Changing a minibinder against a DUF3944 domain-containing protein

The target, from a Bacillales DUF3944 domain-containing protein: MENNKISMMDAFLIETLRSNGISNDEILTKLEQKDLRTWENEYPNNRFSVLITLFEEDQTKFKSILMDGYSVKFITMNGLKNLLKLKFEKIDDRDYQLHENGIECLEIDEQQLSSLKQLLSINWIIQEQPLENNKSTSKLVNIVAAVTN

The starting minibinder, 66 residues long: SKMTEEEAIAKLSELYKEVDKNAEDVKKAQKIVKKMKAVRKEYLKQHGEGKDPKSPMYFMNKLMLN

The predicted pose of the binder on its target:
């Protein structure tokens, strides 16, 4: 199965909608109807028309992006911070420590870790702490840049 | 002449596409990100730091920091 790869902008727009309580079904319905007015009023500087373009290119793939998940083609440090906030509700300096070449001490559950592994572009490496007693449901991870320069 | 908001958005959008196109070459992609930061820096120098959340450039700034 091909992994769905989308731009950082597409991911940001999707997760902005989701973080504001808009369901996958509502996203699909609004895109089918080309009815962006509510979103444009509430988030006026977001270019949601980009999502119509993505949707119309391949509706089956767009549905798969929402239902099966996606990877981002290339994630910058600020993109990583935004995705952690929007998709996982993890905040810089509250839920992890930010450093020049990555983040440390991110606490996440197994489902979030699985999603994070799918999400990340190749310029980021996840470093997991070993599981204790195989019963642990929460982990600490680091996310570090693959190239430090 | 000053770079307009429309020109800045267009240039940053094209550079984002180039980042994605080169995503498998991490060093090359990161050099393109540096170019994006330079465009942002030049725009802010010419126009000051706007904090108007209604500005399209505000949105692009959120994607590009670090």

The binder's first two helices and their connecting loop lie against target K73, F74, T76, I122 and N123. Its third helix and flanking loops meet the target's hydrophobic M9, F12 and L13, the loop from P44 to R47, and N78. All structures and effects on binding here are computed, not measured. Each mutant is built on and compared with the reference, the best design so far.

Where does the mutant with Y16->D, K54->Q and M60->R stand in predicted binding? Far behind the reference. Originally, binder Y16 and M60 graze target M8 and M9 respectively, while K54 rests on target P44. New charges beside those methionines may be unwelcome, but the mutant has no reliable placement and no single change can be blamed.

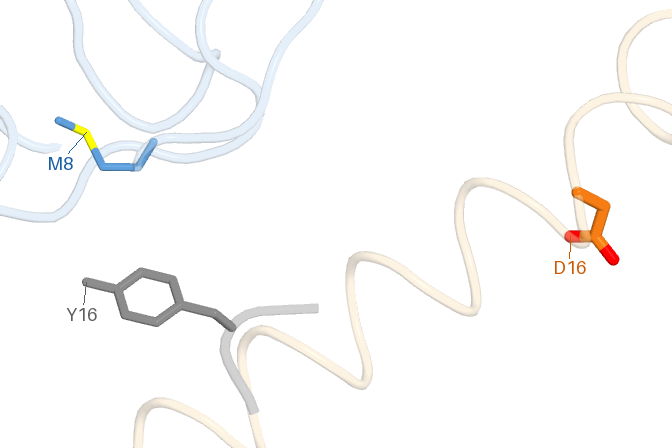
Y16->D near target M8, laid onto the earlier pose, with the old side chain gray, the new one orange and the target blue. Throughout, dashed lines are the polar contacts of just the one model drawn; the discussion ignores those that don't recur across predictions.

Is the F59->Q mutant predicted to be a weaker or stronger partner? Apparently neither, so F59 stays. Glutamine gives up the ring's packing on target M9, F12 and L13, but remains against N45 and N46 and hydrogen-bonds to the N45 backbone. That bond, with new contacts from binder Y16 to target M9, may offset the loss.

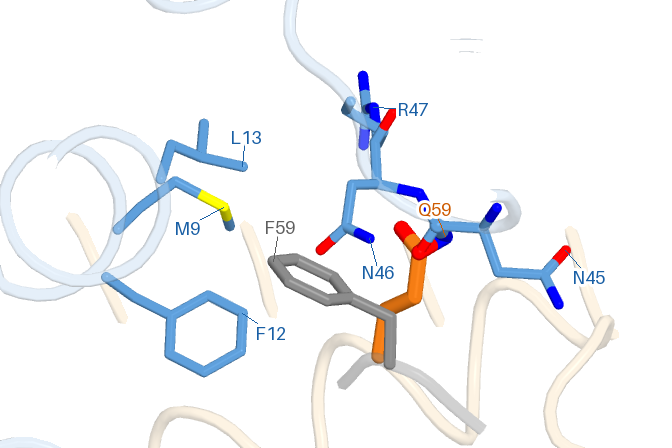
F59->Q beside target M9, F12, L13, N45, N46 and R47.

Do P56->S, F59->K and N66->H hurt predicted binding? Yes, severely, and no dependable bound structure emerges. Binder P56 and N66 only brush the target beforehand, whereas F59 covers its hydrophobic patch. Lysine would suit that patch poorly, though its effect is not isolated.

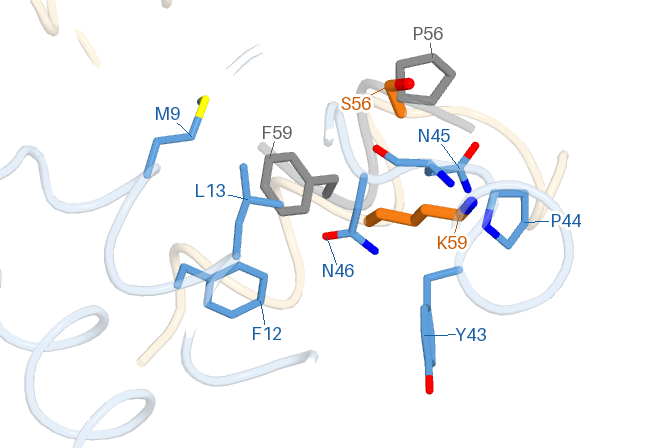
F59->K and P56->S laid onto the earlier pose, near target M9, F12, L13 and N45.

Does L65->K sacrifice modelled binding strength? No, strength is preserved, though the change is not kept. The leucine skims target N78, and the lysine hydrogen-bonds to it through the backbone, suggesting that this loop side chain matters little.

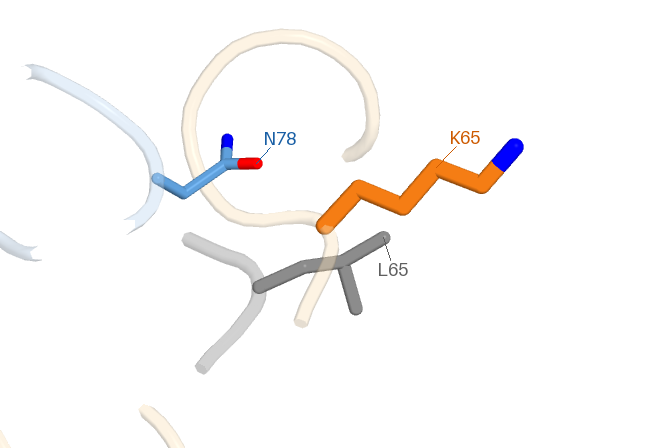
L65->K beside target N78.

Is the A23->V mutant expected to at least match the reference? No, it falls far short. Both residues sit against target K73 and F74, but the mutant loses contacts elsewhere, including the salt bridge from binder E24 to target K5. Branched valine may be too bulky for this short loop between helices.

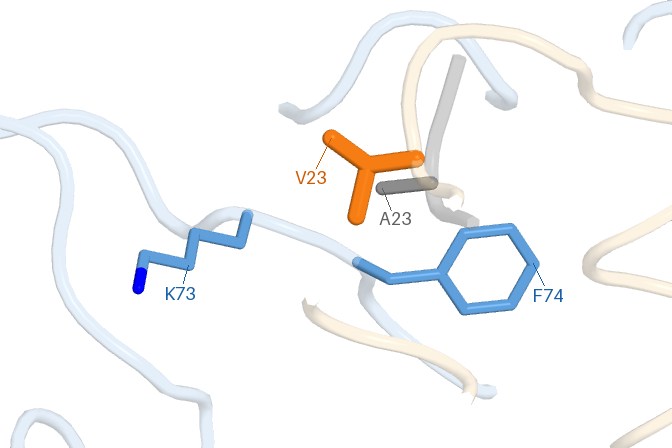
A23->V beside target K73 and F74.

Where does the V26->A mutant land in the predictions? Below the reference. Valine, on the second helix, reaches target I122, N123 and V147, while alanine reaches only V147. Losing that nonpolar packing probably accounts for the drop.

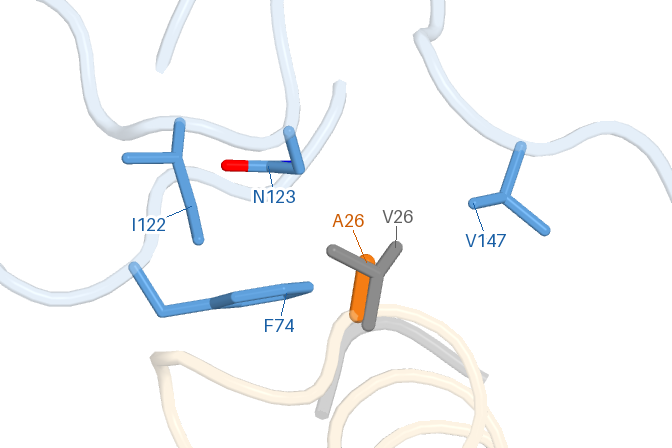
V26->A with target F74, I122, N123 and V147.

How does the N66->D mutant stand in computed binding? Ahead of the reference, which it replaces. The binder's last residue gains a negative charge but still only grazes target N78. Elsewhere, binder P53 and K54 settle onto target P44 and N46 while other contacts lapse, so the contacts offer no clear explanation.

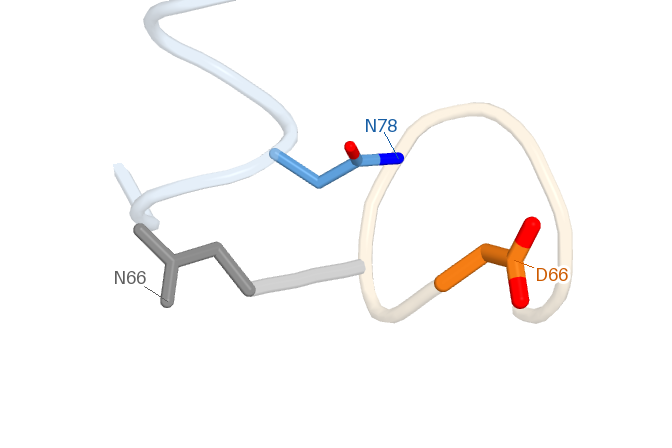
N66->D near target N78, with the old binder laid onto the new pose.

Is the M64->P mutant a weaker or stronger partner? Much weaker, by prediction. Proline keeps methionine's contact with target M8 and its backbone bond to T76, and adds target F12, N78 and G79. However, binder F59 and L63 both lose target F12, so the rigid ring may gain its place at their expense.

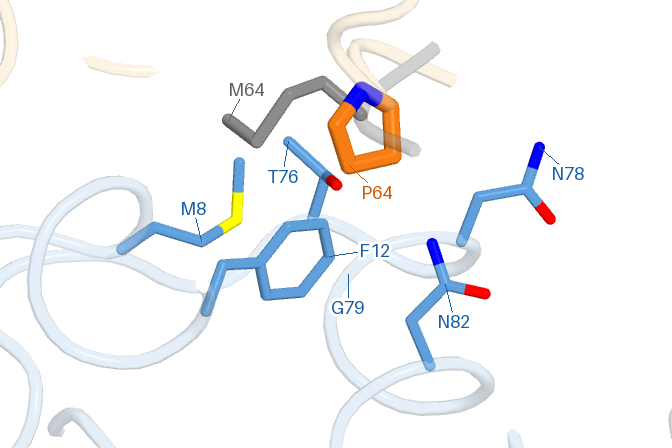
M64->P with target M8, F12, T76, N78 and G79.

Do S13->D, K27->P and M64->P hurt predicted binding? No, they help, and all three enter the reference. On the first helix, S13 has no steady partner, whereas D13 forms a salt bridge with target R47. Position 27 trades packing on target V147 for a light touch on T148. P64 leaves target M8 for F12, N78 and G79, keeping the backbone bond to T76. Since M64->P alone does badly, its companions appear to make the difference. The salt bridge is a plausible reason, but neither companion is tested alone.

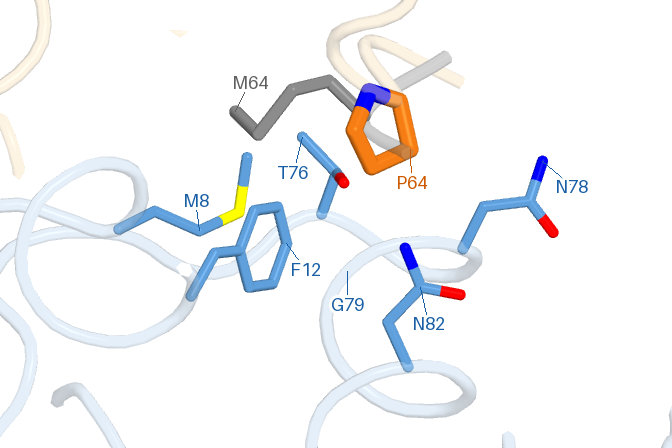
M64->P amid target M8, F12, T76, N78, G79 and N82.

Do Y16->I, P56->W and P64->H sacrifice predicted strength? Yes, a great deal, and the mutant cannot be placed with confidence. In the reference, Y16 lies on target S7 and M9 and hydrogen-bonds to the M8 backbone, P56 meets target R47, and P64 nestles against target F12. Removing the tyrosine and putting larger rings in place of both prolines could disturb any of these fits.

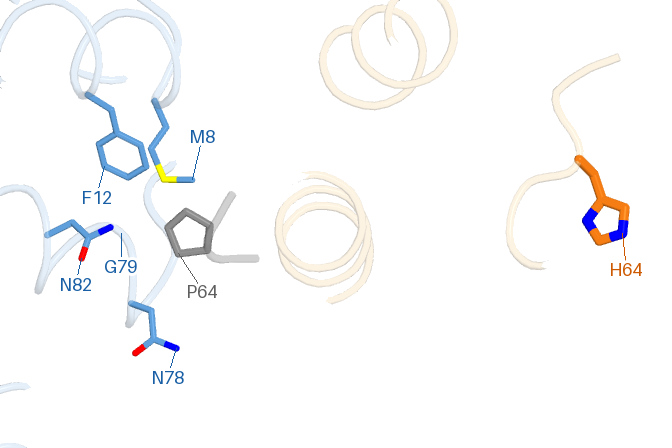
P64->H laid onto the earlier pose, near target M8, F12, N78 and G79.

Is F59->Q, made in this newer reference, expected to hold its own? No, it falls short. Glutamine keeps target N45, N46 and R47 but loses M9 and L13, and binder P56 lets go of target R47. The glutamine's hydrogen bond to target N45, seen when this change is neutral in the starting design, is absent, perhaps leaving the lost packing uncompensated.

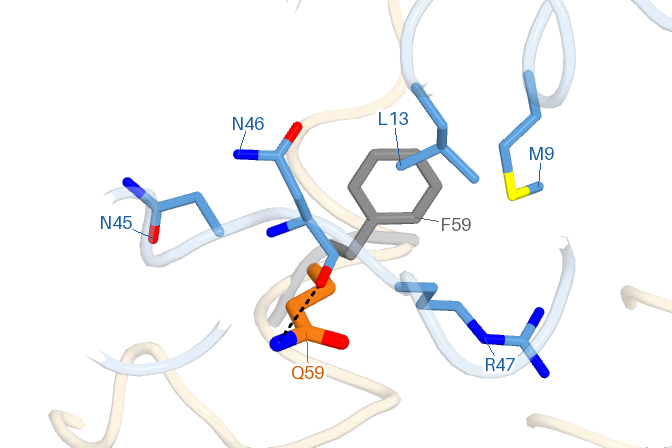
F59->Q with target M9, L13, N45, N46 and R47.

Where does the Y16->H mutant land in modelled binding? Far below the reference. Histidine still touches target M9 but loses S7 and the hydrogen bond to the M8 backbone. The smaller ring probably cannot span the distance that tyrosine and its hydroxyl cover.

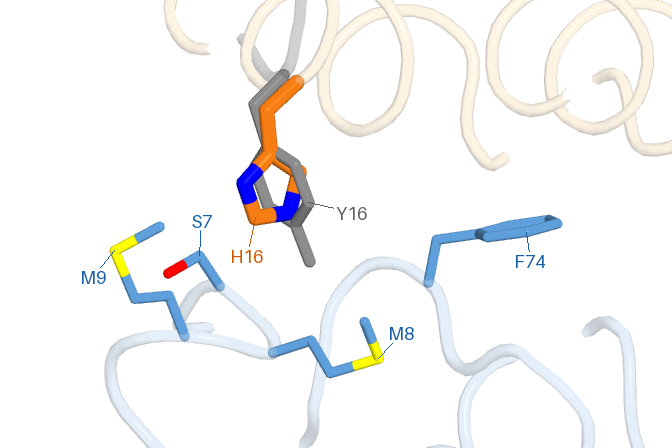
Y16->H with target S7, M8, M9 and F74.

Where do the predictions put the mutant with Q30->S, K54->E and L63->K? Behind the reference, with the binder repositioned. Position 30 stays marginal, and position 54 swaps target N41 for a backbone bond to N45. L63 fits against target M8, M9 and F12, whereas lysine merely brushes F12 and N82. A charge on that hydrophobic patch is a likely cost, though the changes are not separated.

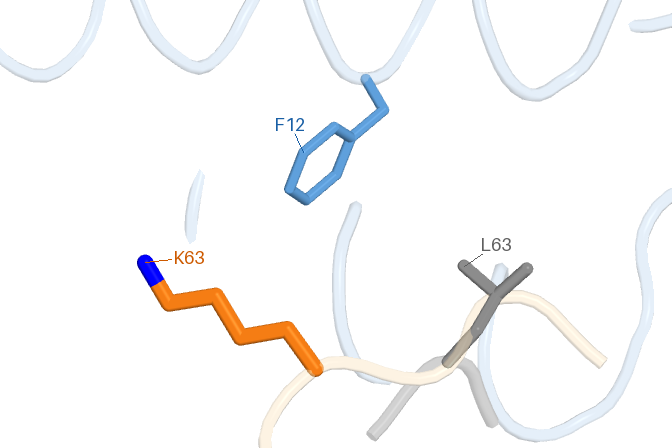
L63->K near target F12, with the old binder laid onto the new pose.

Do V19->D, D20->A and L63->G make a weaker or stronger partner? Far weaker, the computation suggests, and the binder shifts. V19's packing on target F74 and D20's on target S7 and K73 give way to backbone bonds to K73. Glycine at 63 has no side chain to cover target M8, M9 and F12. Stripping hydrophobic contact from two areas at once may explain the fall.

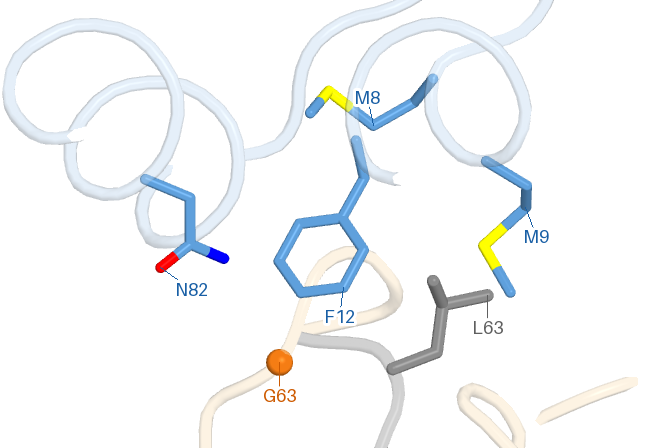
L63->G with target M8, M9, F12 and N82.

Does A8->V hurt predicted binding? Yes, badly. Neither residue has a steady target contact, so there is no direct explanation. Binder P53 and K54 lose their hold on target P44 and N41, hinting that extra bulk in the first helix disturbs the binder's own packing.

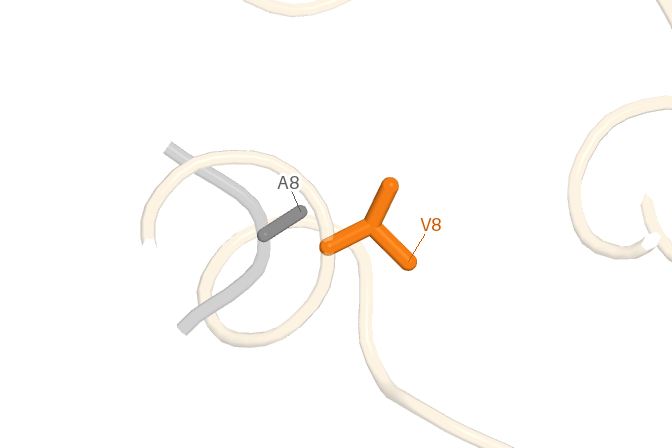
A8->V, with no target residue close enough to draw.

Does K31->R sacrifice computed strength? No, strength is about the same, and K31 stays. Both side chains are positive and neither steadily engages the target from this spot on the second helix, which fits a neutral result.

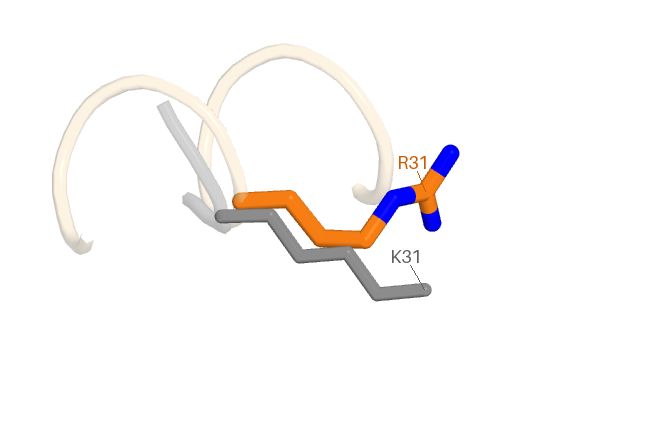
K31->R, with no target residue near enough to show.

Is the mutant with I9->Q, E24->Y and P53->L predicted to be at least as good as the reference? No, it falls far short. Glutamine makes fuller contact with target R47 than isoleucine does, but tyrosine keeps little of E24's packing on target I122. Leucine loses both P53's packing on target P44 and its backbone bond to N45, and the binder shifts. Proline may hold that loop in shape, although the other changes could share the blame.

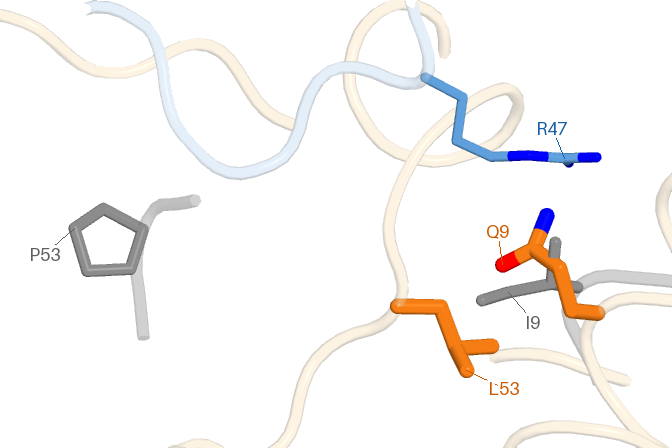
P53->L and I9->Q with target R47, the old binder laid onto the new pose.

Which design is best overall? The one carrying S13->D, K27->P, M64->P and N66->D, which has a confidently modelled interface and is predicted to bind far better than the start: SKMTEEEAIAKLDELYKEVDKNAEDVPKAQKIVKKMKAVRKEYLKQHGEGKDPKSPMYFMNKLPLD

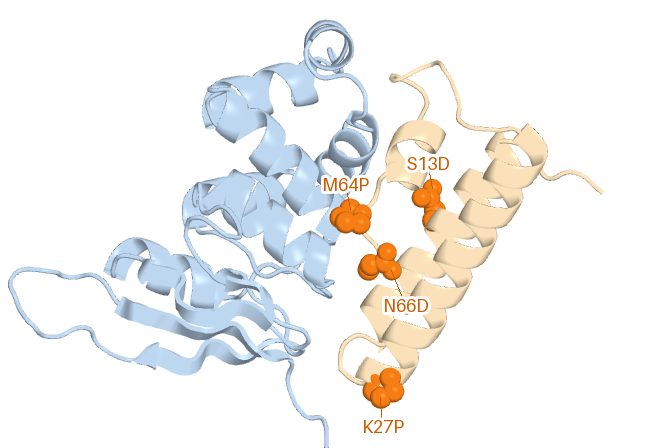
The final complex, with the target pale blue, the binder pale orange and side chains that differ from the start as orange spheres.

What does this target want from a binder? The predictions favor hydrophobic cover over target M8, M9, F12 and L13, supplied by binder Y16, F59, M60, L63 and P64. Single changes support tyrosine at 16, which also hydrogen-bonds to the target backbone, and phenylalanine at 59 in the final setting. Proline at 64 is favored only alongside D13 and P27. Near target F74 and N123, the predictions prefer a small alanine at binder position 23 and the larger valine at 26.

Around that core, they favor aspartate at binder position 66 and, on evidence from combined changes only, an aspartate at 13 facing target R47, nonpolar V19 and L63, and the P53 and K54 loop against target N41, P44 and N45. They argue against swapping the binder's alanines at 8 or 23 for valine, shortening its side chains at 16 or 26 and, less certainly, placing charges against the target's hydrophobic patches.